Mutating a minibinder against a bacterial BFN domain-containing protein

Target sequence: MMVEVYVAGLSLDPQTNQFVVILREKSEGKRFLPIWIGPFEANAIAIALEKIDIGRPLTHDLMKNIIEALDAKVEKVFIHSLKENTFYATIYINIDDKTLEVDSRPSDAMALALRTNSPIYVDSKLIEEAGFVEEYSAEEELTKLLQDLNPDEFKKQ

Starting binder: LSGLPFRVKSIALSKEAPDGRRVYAFIDEDKLDIYVQKPGGRPVLVYSKEAEYTEEDMEFFARNFDRVVEIVLEKVDSR

All structures here, and all verdicts on whether a mutation helps, harms or spares binding, are computed rather than measured.

1. What do L45->R and F60->E do together? Binder L45 grazes target V133 and E135, while F60 rests on target F154. Predicted affinity is about level, so the starting design stays. R45 hydrogen-bonds to the backbone of target E134 and E60 meets target K155, but binder L4 and P5 leave target N43. Gains and losses may cancel.

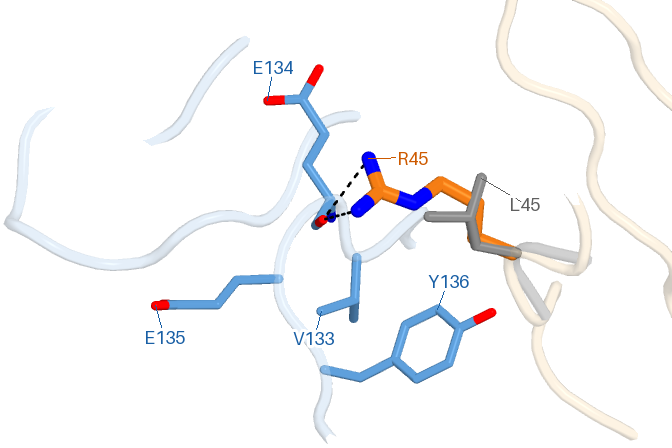
L45->R near target V133, E134, E135 and Y136, with the old side chain gray, the new one orange and target residues blue. Here and below, any dashes link polar atoms that lie close in one sampled model; some don't hold up in repeat predictions, and the text doesn't count them.

2. How does the binder take Y53->P with F60->L? Y53 has no lasting target contact, and F60 lies against target F154. The pair is inferior by the score and is dropped. L60 touches target K155 instead, and P53 still touches nothing on the target. Proline may strain its loop, but either mutation could be responsible.

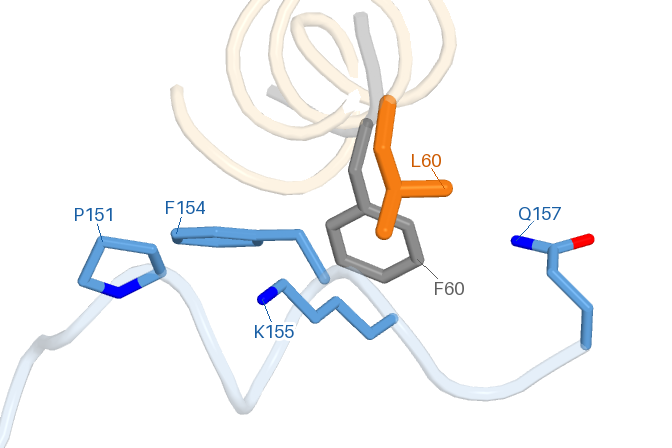
F60->L with target P151, F154, K155 and Q157.

3. What follows from Y35->R and R67->Y? Binder Y35 sits on target F32 and F132 and hydrogen-bonds to the backbone of V133, while R67 has no regular partner. The variant is far less likely to bind, by the model, and cannot be placed reliably. Losing a ring from an aromatic cluster is a plausible cause, though untested alone.

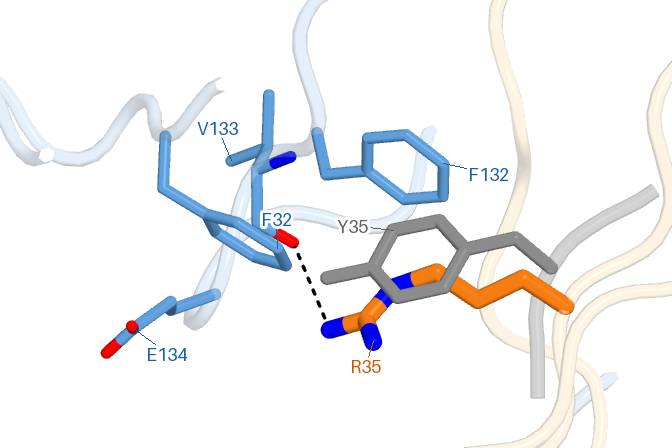
Y35->R with target F32, F132, V133 and E134.

4. What happens with P5->Q? This binder loop proline touches target N43 and I52. The modelled interaction gets stronger, making this the best design so far. Q5 forms a backbone hydrogen bond to target N43 and lies along I47 and I54. Unlike proline, glutamine has a backbone NH to donate, which together with its longer reach probably helps.

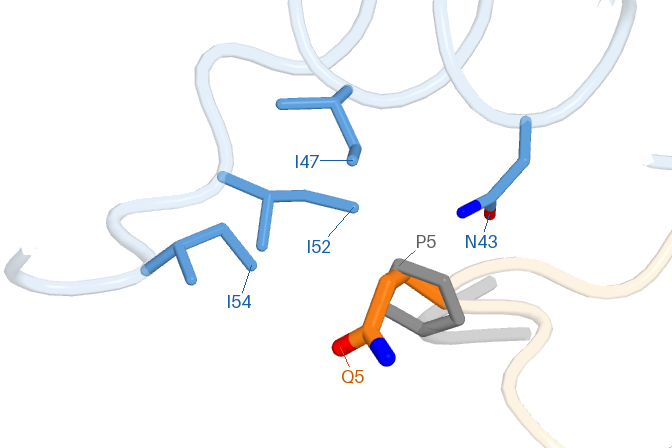
P5->Q with target N43, I47, I52 and I54.

5. What is the effect of A12->R? Binder A12 pairs backbone to backbone with target L12 and touches V20. Predicted affinity falls sharply, and the mutation is discarded. R12 keeps the pairing, forms a salt bridge with target D13 and reaches W36, but the binder shifts and loses contacts with target L10 and P39. The site seems too tight for so long a side chain.

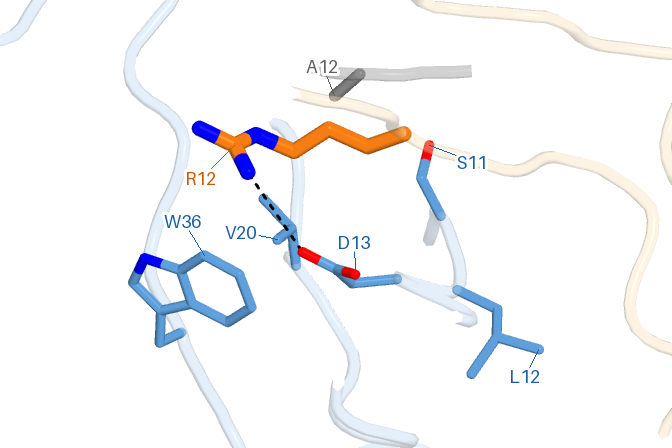
A12->R with target S11, L12, D13, V20 and W36.

6. How do P43->I and I71->Y fare? Binder P43 leans on target F132, and I71 on target L145 and L149. The result is a poorer predicted binder and is set aside. I43 adds target A130, while Y71 retains only L149. The ring may fit those leucines less well, or the loop may miss its rigid proline.

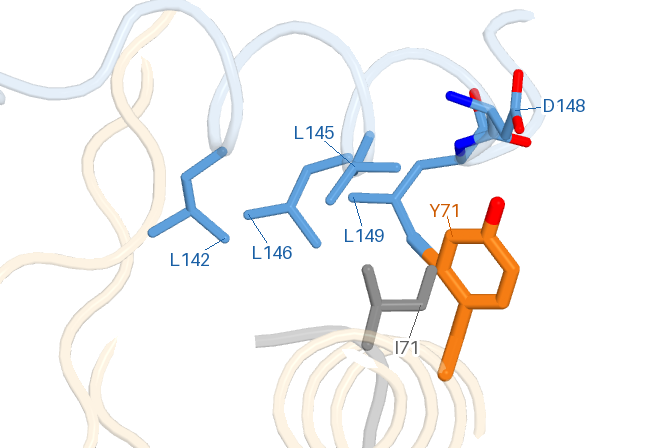
I71->Y with target L142, L145, L146, D148 and L149.

7. What comes of V8->D? Binder V8 nestles among target L10, S11, L12 and F19. The modelled interaction gets much weaker, so valine stays. D8 holds no target contact, and the binder's L4 and Q5 lose some of theirs. This greasy patch probably cannot repay the cost of stripping water from a charge.

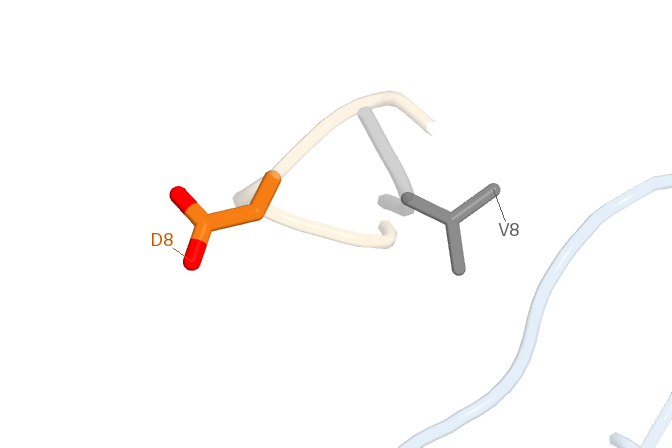
V8->D, with the old binder laid onto the new pose and no target residue close enough to draw.

8. What does F65->E do? This residue on the binder's helix only brushes target Q15. The variant is far inferior by the score, with no dependable placement, and is not kept. The contacts do not explain this; the phenylalanine may support the binder's own fold.

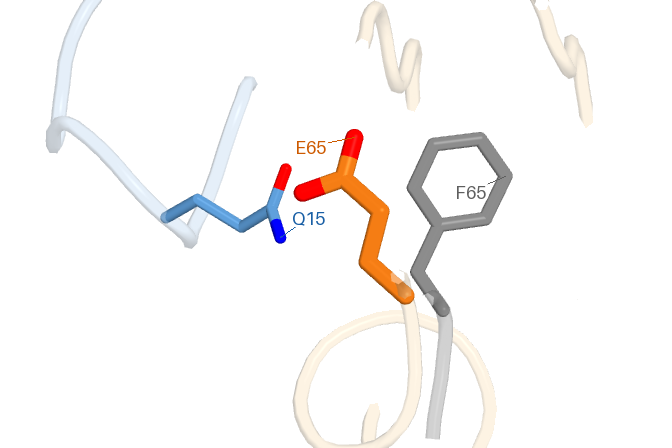
F65->E near target Q15, with the variant laid onto the earlier design's pose.

9. What about F26->Y with R42->Y? Binder F26 fits against target F32, P34 and F132, and R42 hydrogen-bonds to the backbone of target G131. The pair is a far poorer predicted binder and is dropped. No trustworthy pose emerges. A hydroxyl buried in a nonpolar pocket could be to blame, as could the loss of arginine.

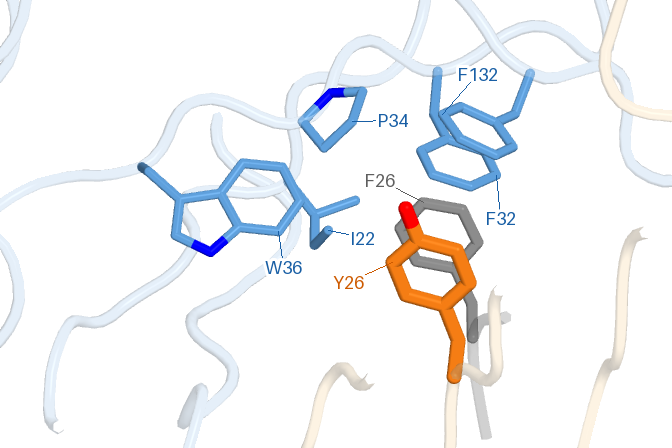
F26->Y with target I22, F32, P34, W36 and F132.

10. Where do Y24->F and F60->E lead? Binder Y24 contacts target W36 and F132, and F60 now touches target L149, N150 and F154. Predicted affinity rises, and this becomes the best design so far. F24 keeps both aromatic partners, E60 lies against target K155, and binder V46, S48 and N64 gain contacts. Shedding a hydroxyl may suit the aromatic patch, and glutamate may suit the lysine, but neither is tested alone.

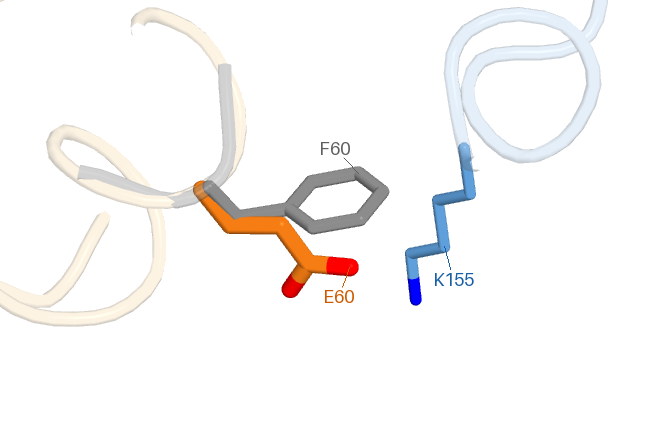
F60->E beside target K155, with the old binder laid onto the new pose.

11. How do Q5->N and P43->Y compare? Binder Q5 has its backbone bond to target N43 and touches I47 and I54, while P43 rests on target F132. The modelled interaction gets weaker, so neither is kept. N5 preserves those contacts and adds a hydrogen bond, but Y43 hardly reaches the target, and binder F26 loses target P34 and F132. That suggests trouble around position 43, without proving it.

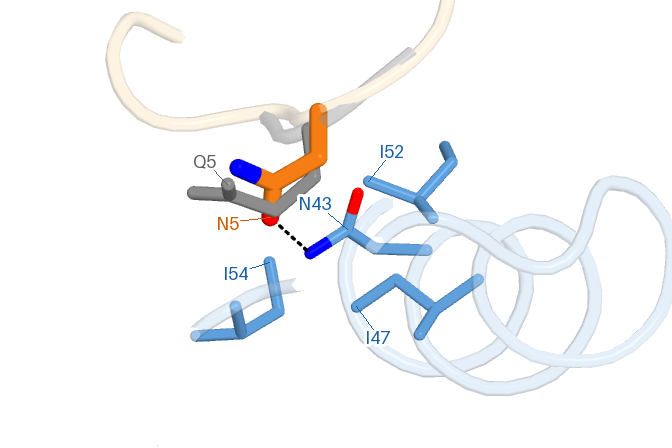
Q5->N with target N43, I47, I52 and I54.

12. What results from F24->M and N64->M? Binder F24 touches target W36 and F132, and N64 touches target F154 and K155. The variant is much less likely to bind, by the model, and is discarded. M24 loses W36 and M64 loses K155. A flexible chain may be a poor substitute for a flat ring, though both mutations could contribute.

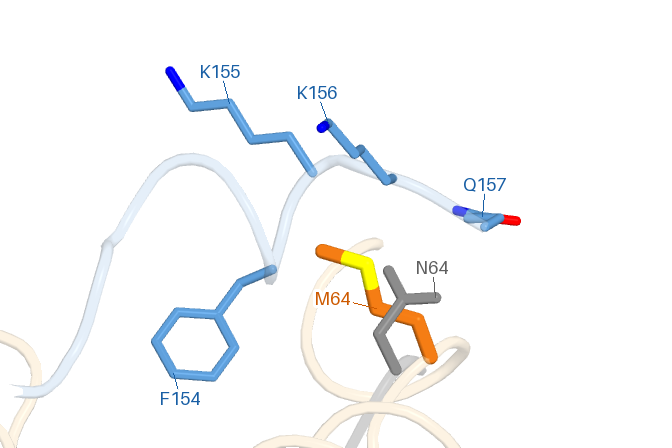
N64->M with target F154, K155, K156 and Q157.

13. What happens with S10->L and I71->K? Binder S10 hydrogen-bonds to target S11 and to the backbones of L10 and L12, while I71 lies on target E153 and F154. Predicted affinity falls steeply, and both are dropped. The new leucine keeps only the backbone pairing among those bonds, and K71 trades its packing for a salt bridge with E153. That bridge apparently cannot offset the combined losses.

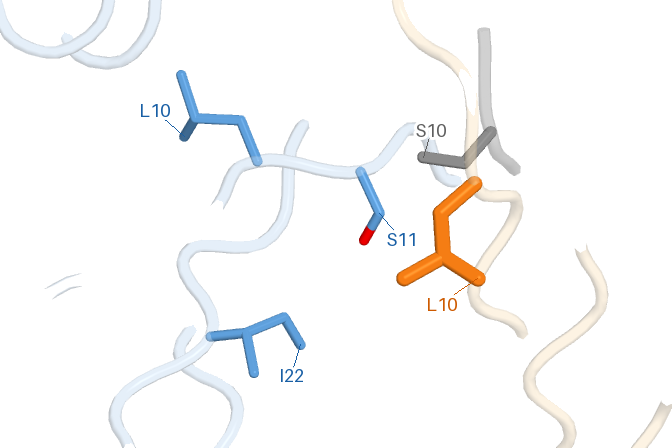
S10->L with target L10, S11 and I22.

14. What does S14->G change? Binder S14 touches target W36. The variant is about equal by the score, and the best design so far stands. G14 only skims target Q15 and W36, so the serine's contact seems to add little.

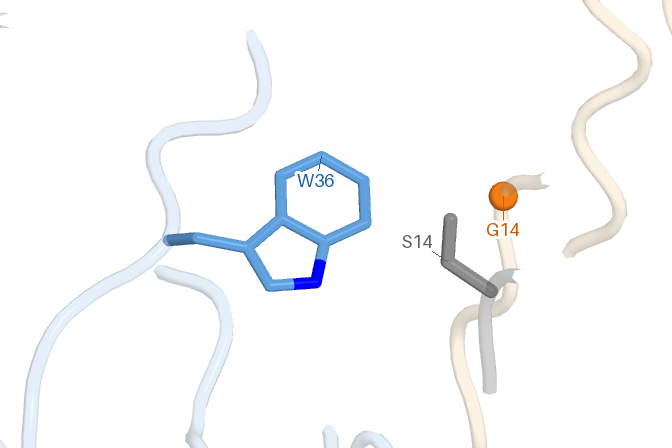
S14->G beside target W36.

15. How does the binder respond to S14->R with K75->R? S14 sits against target W36, and K75 against target L146 and L149. The pair is a better predicted binder and becomes the best design so far. R14 stays on W36, R75 keeps L146 and forms a salt bridge with target E153, and binder R22 gains a hydrogen bond to target N85. Arginine suits both aromatic rings and acidic groups, so either mutation may help.

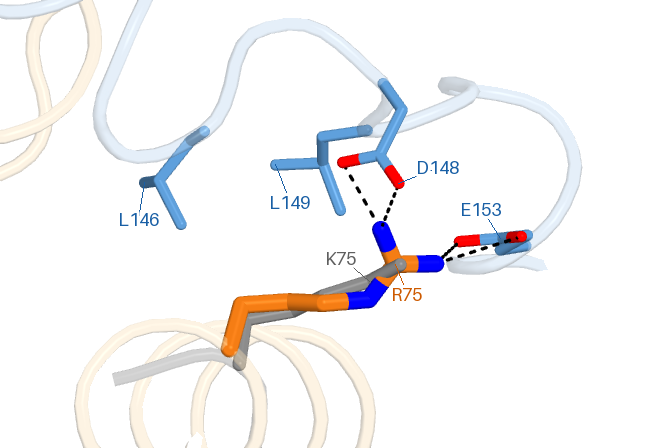
K75->R with target L146, D148, L149 and E153.

16. What is the effect of Y47->D? Binder Y47 covers target L146 and L149. The modelled interaction is essentially unchanged, and tyrosine stays. D47 merely grazes target L142, and binder V46, E60 and I71 each lose a contact. Why this costs so little is unclear.

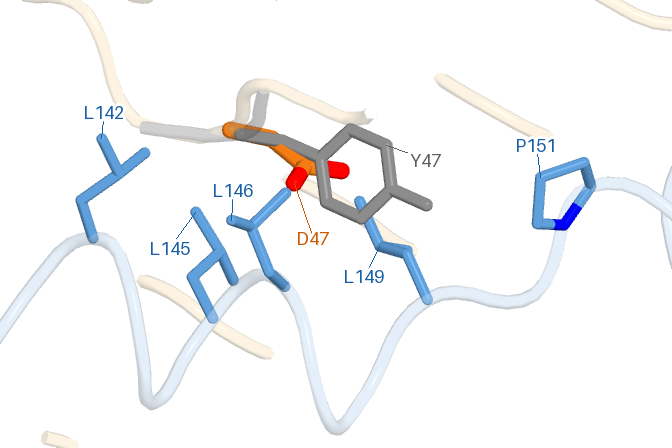
Y47->D with target L142, L145, L146, L149 and P151.

17. What do G3->N and A12->E bring? Binder G3 scarcely meets target N43, while A12 pairs with target L12 and touches V20. The variant is far inferior by the score, has no reliable pose and is dropped. As in trial 5, a larger, charged residue may not fit at position 12, although replacing the loop glycine could also matter.

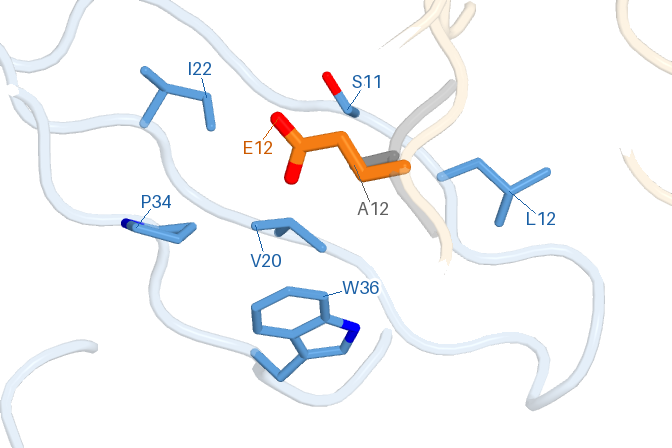
A12->E with target S11, L12, V20, I22, P34 and W36.

18. How do R63->S and D66->E play out? Binder R63 makes no consistent target contact, and D66 just brushes target Q15. Predicted affinity holds steady, and the pair is not carried forward. Neither new residue engages the target, which probably explains the tolerance.

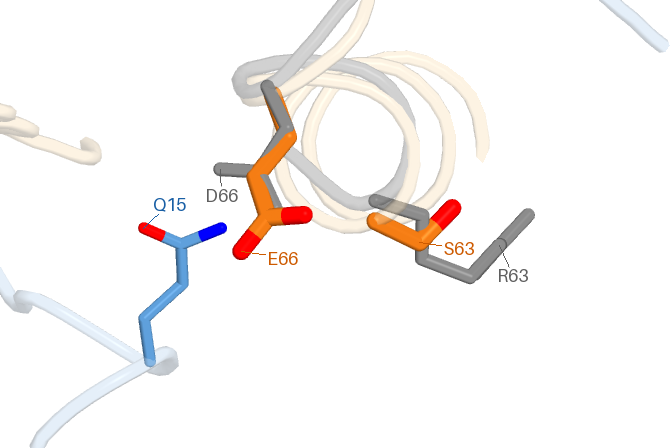
R63->S and D66->E with target Q15.

The best design overall comes from trial 15 and carries P5->Q, S14->R, Y24->F, F60->E and K75->R. It is a far better predicted binder than the start, and its interface is modelled with confidence.

Final binder: LSGLQFRVKSIALRKEAPDGRRVFAFIDEDKLDIYVQKPGGRPVLVYSKEAEYTEEDMEEFARNFDRVVEIVLERVDSR

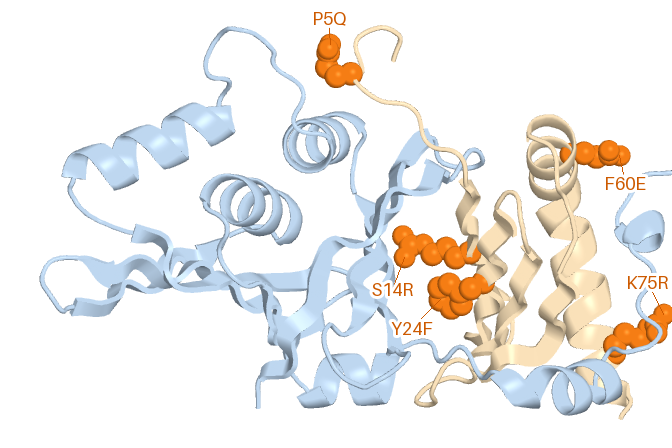
The whole final complex, with the target pale blue, the binder pale orange and side chains that differ from the start as orange spheres.

For this target, the predictions favor a binder strand paired with target L12, with a small residue at binder position 12 and, less certainly, a hydrogen-bonding serine at 10. Just before the strand, they favor nonpolar V8 against target L10, L12 and F19, and glutamine over proline at binder position 5, beside target N43.

Target F32, P34, W36 and F132 appear to want rings, supplied by binder F24, F26 and Y35, with P43 alongside. On the binder's helix, the favored design sets I71 against target L149 and F154, with E60 and R75 opposite target K155 and E153. These choices, like R14 on target W36, rest on paired mutations.

The predictions argue against charge at binder positions 8, 12 and 65, and against trading a snug fit for a salt bridge. Binder positions 14, 47, 63 and 66 look more forgiving, but F65 shows that a residue with little target contact can still matter.